User: What is the target, and where does the binder sit?

Expert: It is an ArnR1-like winged helix-turn-helix protein from Methanosarcinales. The binder, a nanobody, starts on a mostly helical patch with a hydrophobic centre and polar edges. Every structure and binding verdict here comes from computation, not measurement.

User: The target sequence is MGNMRRGKLEIIVDILNVVRKSDATKTAIVYNANLNFNRANQYLIMMMCIGLVEKDINKYSITDLGSEYLHKINDVNMMFSLENNSF
The starting binder is QVQLQESGGGLVQPGGSLTLSCAASGYLRNLLAVGWFRQAPGKENEGVAAINIRTGRTTYADSVKGRFTISRDNAKDTVYLRMNSLKPEDTAIYYCASLNLLSEYLFDLDYWGQGTQVTVSS

Predicted complex (target, then binder):
Amino acid sequence: MGNMRRGKLEIIVDILNVVRKSDATKTAIVYNANLNFNRANQYLIMMMCIGLVEKDINKYSITDLGSEYLHKINDVNMMFSLENNSF
Amino acid sequence: QVQLQESGGGLVQPGGSLTLSCAASGYLRNLLAVGWFRQAPGKENEGVAAINIRTGRTTYADSVKGRFTISRDNAKDTVYLRMNSLKPEDTAIYYCASLNLLSEYLFDLDYWGQGTQVTVSS
Repeated sequence: MGNMRRGKLEIIVDILNVVRKSDATKTAIVYNANLNFNRANQYLIMMMCIGLVEKDINKYSITDLGSEYLHKINDVNMMFSLENNSF
Repeated sequence: QVQLQESGGGLVQPGGSLTLSCAASGYLRNLLAVGWFRQAPGKENEGVAAINIRTGRTTYADSVKGRFTISRDNAKDTVYLRMNSLKPEDTAIYYCASLNLLSEYLFDLDYWGQGTQVTVSS
């Protein structure tokens, strides 16, 4: 995570990791994904629109599509960080 | 020039209506989603509405739900934001931006155009 700004993929992944662990309010996402309210508003509305997260009342949760997306990103990261017996 | 161009802003009275346009110039069907965002002086940027280009699914901020409608016209490569029952607190510069998970530049304010000003005053 850079000190001026993260890449947009990193922010999406950070949000998904927060809501994957438990359903979360926007405030909890802001805190745990190291965002500000403005950024959270921007990302959450687009992420809901494409189906990565969903909102019930005041809490956000990960969808099946969001979990699949996160899993695929983690698989790619594992390919580059593990040159061992994890095949 | 930016690939997304906002237009349609203006001065209206409270309770009035405006329709904003976001032109994607032959590019709309290649996008995952388009969203409208707004920036008022001294306030943070906020997401207003978004539409999934593939499915037509829409999402709205609570502050505009029931008053604003986002829609698309694939033939014109344009996304619209119809704003009804406008309030002074809707006064802001409105920007459109798109989401493509393979293109990080479309969430960056450096690639957003000049925006279109909406002013709601009595």
Numbering runs sequentially along each chain, with no antibody scheme. Each variant is made from the incumbent, the best binder so far, and compared with it.

Take G35K, I51F and L99Y. In CDR1, Gly35 grazes target Met46; in CDR2, Ile51 grazes target Cys49; in CDR3, Leu99 rests on target Met46 and Ile50. Is binding up, down, or flat?

Expert: Sharply down, in the prediction. No reliable pose emerges, so crowding by three larger side chains is only a guess.

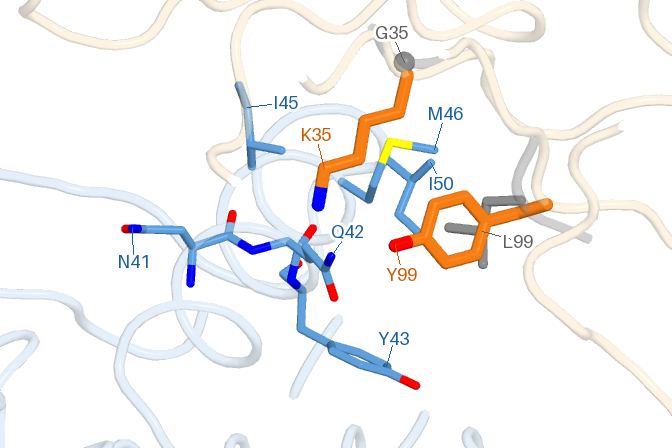
L99Y and G35K are laid onto the earlier pose near target Met46 and Ile50, with old side chains gray, new ones orange and target residues blue. In every panel, a dashed line is a polar contact in that particular model; the discussion ignores those that don't recur across predictions.

User: Besides Leu99, binder Ala33 skims that hydrophobic patch, while Asp108 skims target Lys8. Do A33G, L99F and D108L reduce binding?

Expert: Yes, predicted binding falls. The pose moves, Gly33 loses contact, Phe99 trades target Ile50 for Cys49, and Leu108 leans on target Lys8. The patch may fit the reshaped surface less well.

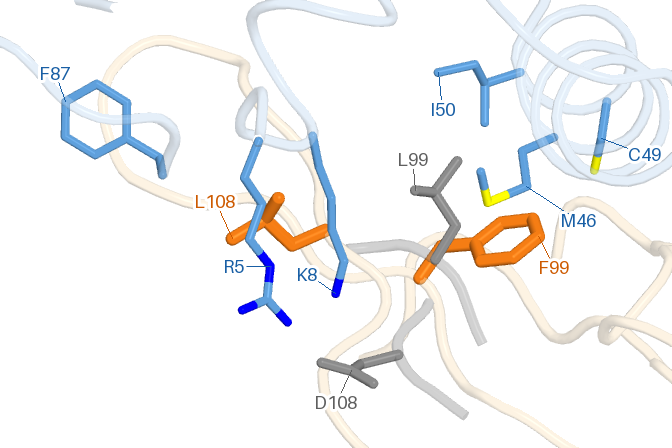
L99F and D108L appear with target Lys8, Met46, Cys49 and Ile50.

User: In CDR3, Leu101 touches target Ile50 and Tyr69, and Phe107 touches target Lys8, Tyr43 and Met46. Does binding survive L101A, F107L and D108E intact?

Expert: Yes, and it is predicted to improve, making this the incumbent. Ala101 lets go, Leu107 settles against target Ile12 and Tyr69, and Glu108 forms a salt bridge with target Lys8. Binder Tyr105 gains a backbone hydrogen bond to target Tyr69. Smaller hydrophobic residues may let the loop reseat, while glutamate reaches farther than aspartate.

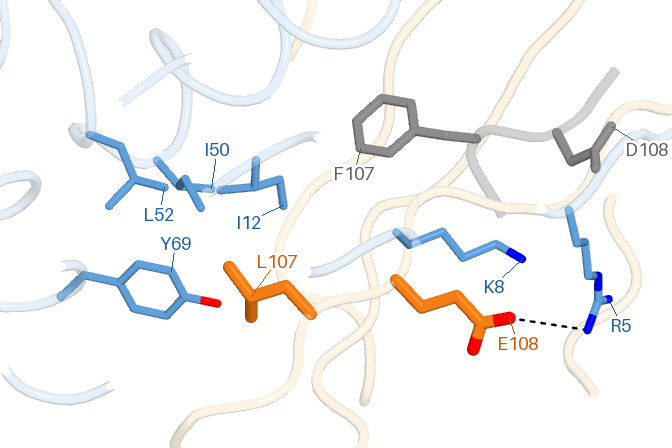
F107L and D108E appear near target Lys8, Ile12 and Tyr69, with the old binder laid onto the new pose.

User: Binder Tyr105 also lies against target Lys72, while Glu104 has no stable partner. Tell me plainly whether E104P, Y105F and E108D help or harm.

Expert: They harm predicted binding. Pro104 finds no partner, Phe105 loses the bond to target Tyr69, and Asp108 touches target Lys8 without the salt bridge. Either loss could matter.

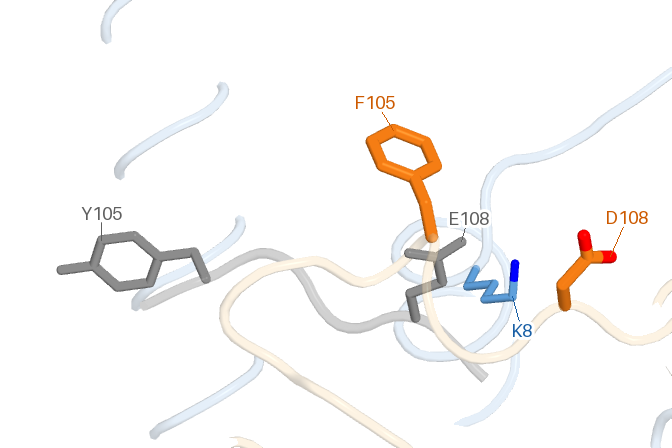
Y105F and E108D appear near target Lys8, with the old binder laid onto the new pose.

User: In CDR2, Arg57 brushes target Met48, Cys49 and Gly51, and Thr59 covers target Ile45, Met48 and Cys49. Leu99 still sits on the patch. Up, down, or flat for R57G, T59A and L99D?

Expert: Down, as modelled. Ala59 keeps threonine's partners, but Asp99 leaves target Met46 and Ile50. A carboxylate probably suits that nonpolar surface poorly, though its effect is not isolated.

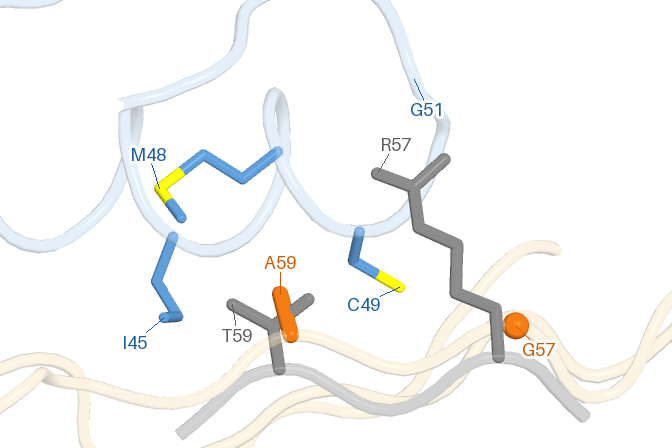
T59A and R57G appear with target Ile45, Met48, Cys49 and Gly51.

User: Binder Asn52 grazes target Cys49 and Ile50, and Ser98 grazes target Met46. Do N52H and S98T, together with T59Y, reduce binding?

Expert: Yes, computed binding drops. His52 sits closer against target Cys49 and Ile50, but Tyr59 keeps only target Met48. Its ring may be too large for threonine's place.

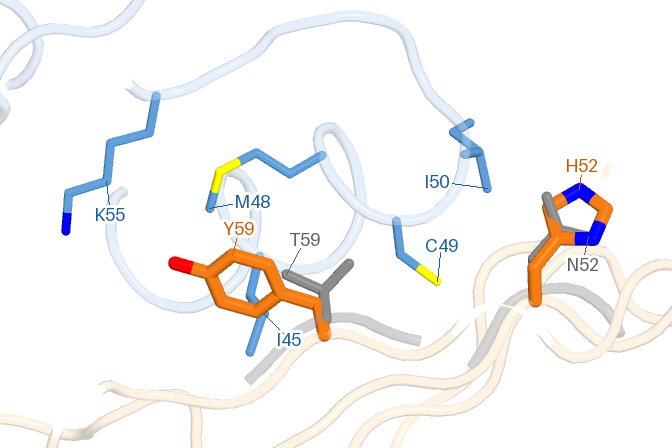
T59Y and N52H appear with target Ile45, Met48, Cys49 and Ile50.

User: Binder Arg29 and Ser103 make no lasting contact, and Val34 only skims target Met46. Does binding survive R29S, V34I and S103G?

Expert: Yes, essentially intact in the prediction. Contacts stay similar, and the incumbent remains.

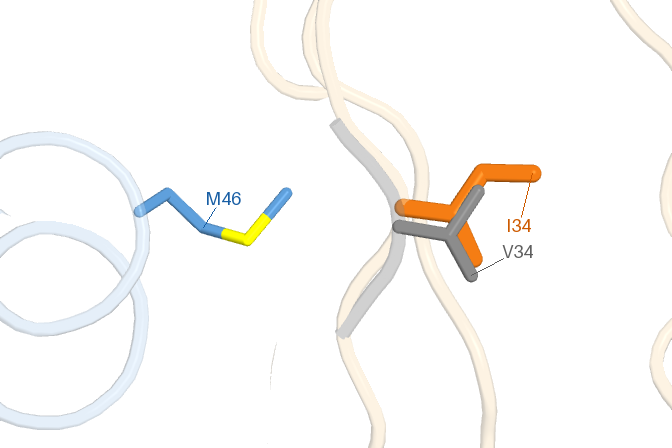
V34I appears beside target Met46.

User: Leu31 in CDR1 has no stable partner. Does L31I help or harm?

Expert: It helps predicted binding and is carried forward. Ile31 has no stable partner either, but neighbouring Leu32 now meets target Ile50. Branching nearer the backbone may adjust the loop's shape.

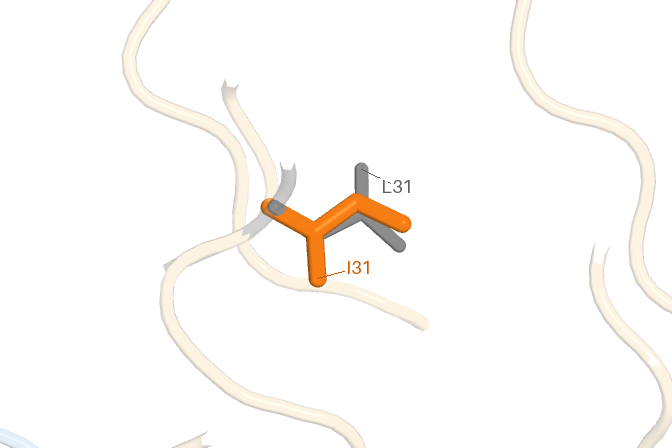
L31I appears with no target residue close enough to draw.

User: Binder Ala97 grazes target Met46. Tyr105 bonds to target Tyr69 and touches Lys72, Ile73 and Val76, while binder Leu107 meets target Ile12 and Tyr69. Up, down, or flat for A97T, Y105F and L107E?

Expert: Far down, by prediction. The binder shifts, and both Phe105 and Glu107 disengage. Putting a charge in leucine's hydrophobic seat is a plausible cause.

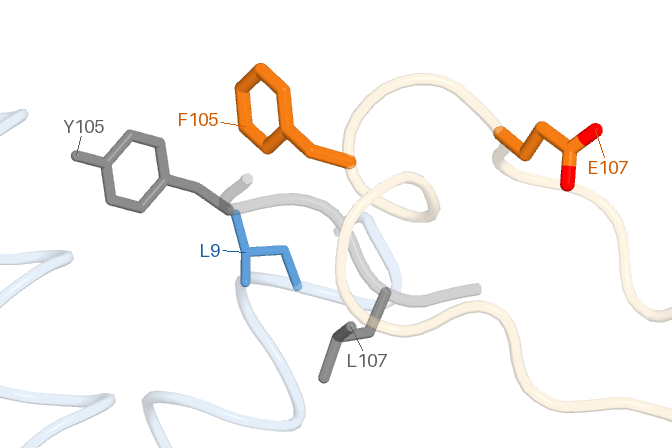
L107E and Y105F appear near target Leu9, with the old binder laid onto the new pose.

User: Does V34I alone, where valine skims target Met46, reduce binding?

Expert: No, predicted binding holds. The extra carbon leaves the contact marginal, and the incumbent keeps valine.

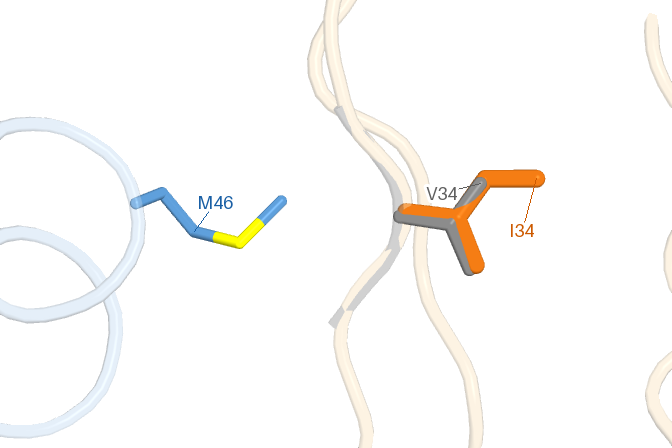
V34I is shown with target Met46.

User: Binder Asn52 still grazes target Cys49 and Ile50, while Leu102 and Glu104 lack partners. Does binding survive N52D, L102V and E104P intact?

Expert: Yes, and modelled binding improves, giving a new incumbent. Asp52 still only grazes and Val102 stays free, but Pro104 makes a backbone-to-backbone hydrogen bond with target Val76. The pose shifts and engages the target's C-terminal tail: binder Ala24 and Leu28 meet target Phe87, and Arg29's backbone bonds to target Asn85. Proline may stiffen CDR3 usefully, but it also appears in an earlier losing variant, so no single substitution earns the credit.

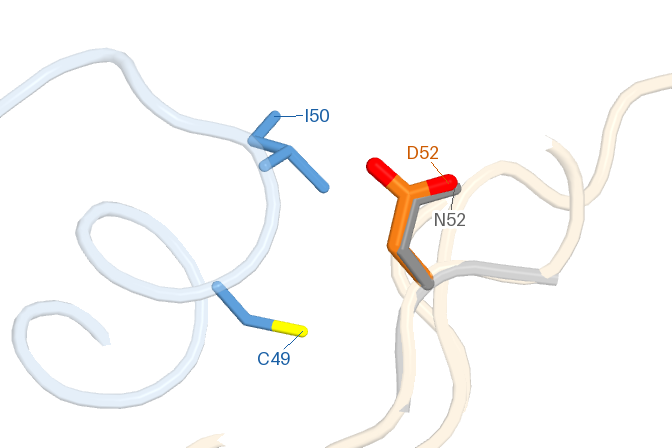
N52D appears near target Cys49 and Ile50, with the old binder laid onto the new pose.

User: Binder Leu107 now touches target Ile12, Tyr69 and Val76, with a backbone bond to Tyr69. Does L107I help or harm?

Expert: It harms, according to the prediction. Ile107 still touches target Ile12 and Tyr69 but loses Val76 and the hydrogen bond, and the new tail contacts go. Since these side chains are isomers, shape seems to matter beyond hydrophobicity.

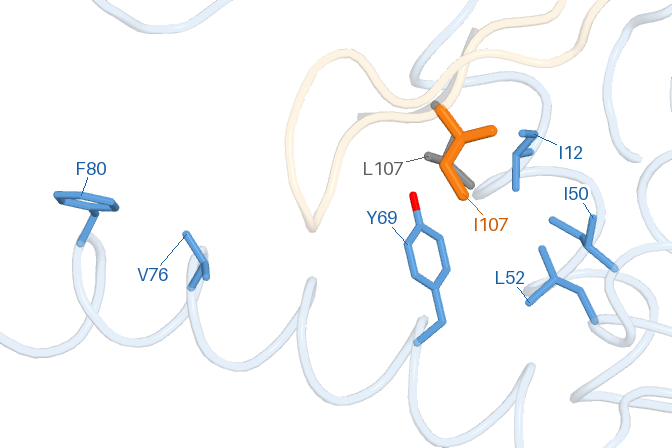
L107I appears with target Ile12, Tyr69 and Val76.

User: Asn100 in CDR3 has no lasting target contact. Up, down, or flat for N100E?

Expert: Down, as computed. Glu100 finds no partner either, yet the pose moves, gaining a salt bridge from binder Asp110 to target Lys8 and losing tail contacts. Local contacts do not explain this.

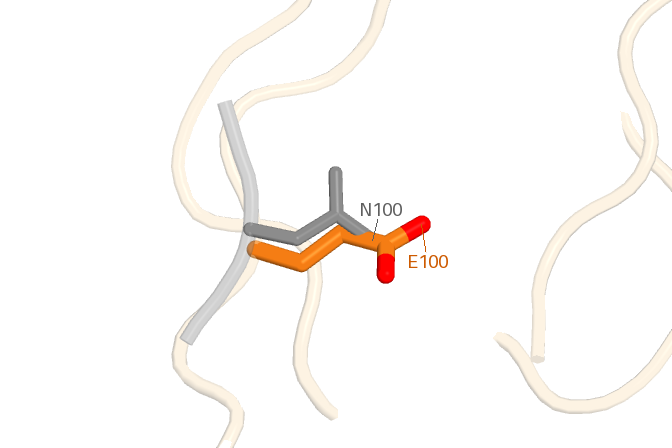
N100E is shown with no target residue within drawing range.

User: Binder Val34 now rests on target Phe87. Tyr105 bonds through its backbone to target Tyr69 and Lys72 and touches Lys72, Asn74 and Asp75. Do V34I and Y105E, together with N100E, reduce binding?

Expert: Yes, predicted binding falls steeply. In a shifted pose, Ile34 leaves target Phe87, and Glu105 keeps the bond to target Tyr69 but moves to Ile73 and Val76. Glutamate may be unwelcome near target Asp75, although N100E is already unfavorable alone.

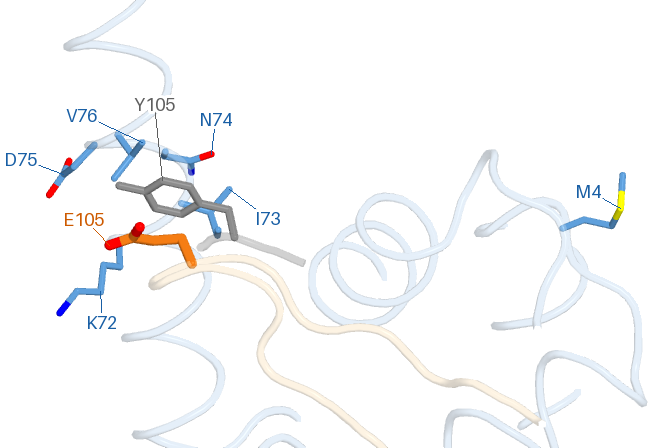
Y105E appears with target Lys72, Ile73, Asn74, Asp75 and Val76.

User: In CDR2, Ala50 touches target Cys49, Arg57 bonds to the backbone of target Cys49 and Ile50, and Thr59 covers target Ile45, Met48 and Cys49. Does binding survive A50L, R57W and T59V?

Expert: No, it is expected to weaken greatly, and no dependable pose emerges. Added bulk against the helix and loss of arginine's hydrogen bonds are possible reasons.

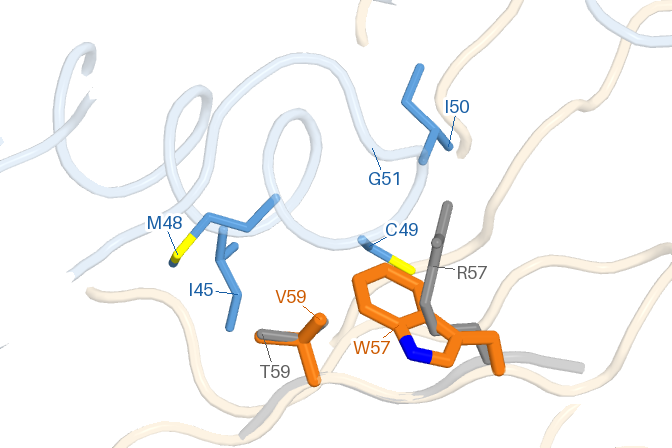
R57W and T59V are laid onto the earlier pose near target Ile45, Met48, Cys49 and Ile50.

User: Binder Val34 contacts target Phe87, while Ala101 touches target Val76 and Ser103 brushes it. Do V34P, A101S and S103R help or harm?

Expert: They harm predicted binding severely. Ser101 and Arg103 make no stable contact, and Pro34 and other CDR1 residues lose the tail. Proline, lacking a backbone hydrogen-bond donor, may disturb the local fold.

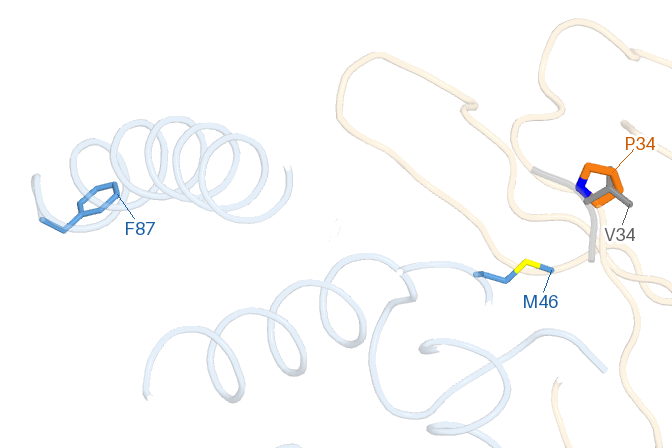
V34P appears with target Met46 and Phe87.

User: Binder Asp52 skims target Cys49 and Ile50, Ala97 skims target Met46, and Leu106 lies against target Glu10. Up, down, or flat for D52G, A97R and L106I?

Expert: Far down, as modelled. Ile106 keeps its partner and Arg97 gains a hydrogen bond to target Gln42, but tail contacts disappear. That loss may outweigh the new bond.

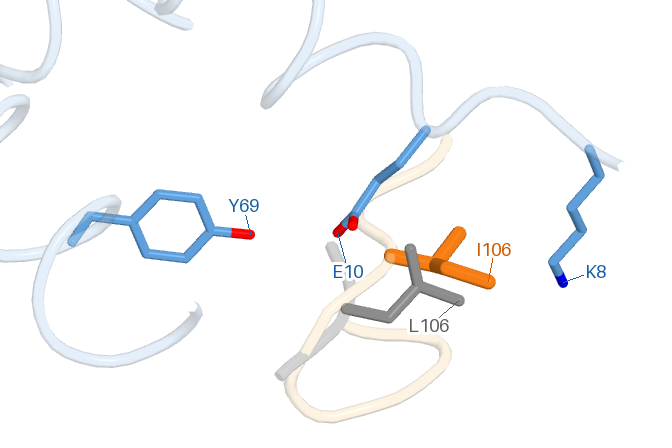
L106I appears with target Lys8, Glu10 and Tyr69.

User: Binder Leu99 covers target Met46 and Ile50, Leu106 meets target Glu10, and Leu107 meets target Ile12, Tyr69 and Val76. Do L99F, L106N and L107Y reduce binding?

Expert: Yes, predicted binding declines. Phe99 adds target Ile12, Tyr43 and Met47, and Tyr107 adds target Ile50 and Leu52 but loses its backbone bond. Asn106 leaves target Glu10, and tail contacts go again. The rings may pack locally at the expense of the wider fit.

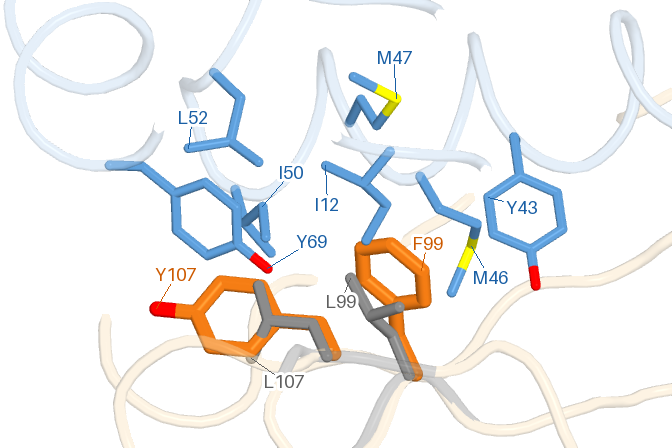
L107Y and L99F appear with target Ile12, Met46, Ile50 and Tyr69.

User: Which design is best overall?

Expert: The incumbent carrying L31I, N52D, L101A, L102V, E104P, F107L and D108E. It is predicted to bind far better than the start, with a confidently modelled interface.
Its sequence is QVQLQESGGGLVQPGGSLTLSCAASGYLRNILAVGWFRQAPGKENEGVAAIDIRTGRTTYADSVKGRFTISRDNAKDTVYLRMNSLKPEDTAIYYCASLNAVSPYLLELDYWGQGTQVTVSS

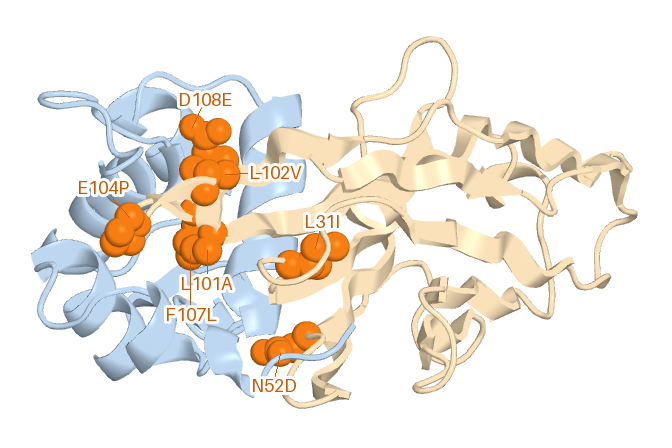
The final complex shows the target in pale blue and the binder in pale orange, with substituted side chains as orange spheres.

User: What does this target want from a binder?

Expert: The predictions favor moderately sized side chains over the target's hydrophobic helix: binder Leu99 on target Met46 and Ile50, and compact Ala50 and Thr59 around target Cys49, with Arg57 bonding to the target backbone. Binder framework residues Phe37 and Trp112 add packing on target Gln42.

In CDR3, they favor leucine at 107 against target Ile12, Tyr69 and Val76, tyrosine at 105 beside target Lys72, and backbone hydrogen bonds from both and from Pro104. They also favor a nonpolar cradle for target Phe87, formed by binder Ala24, Leu28, Ile31, Val34 and Ile53.

The clearest substitutions to avoid are L107I and N100E, each predicted to weaken binding alone. Combined substitutions argue more tentatively against acidic or aromatic residues at 99 and 107, replacing Tyr105, and added bulk in CDR2.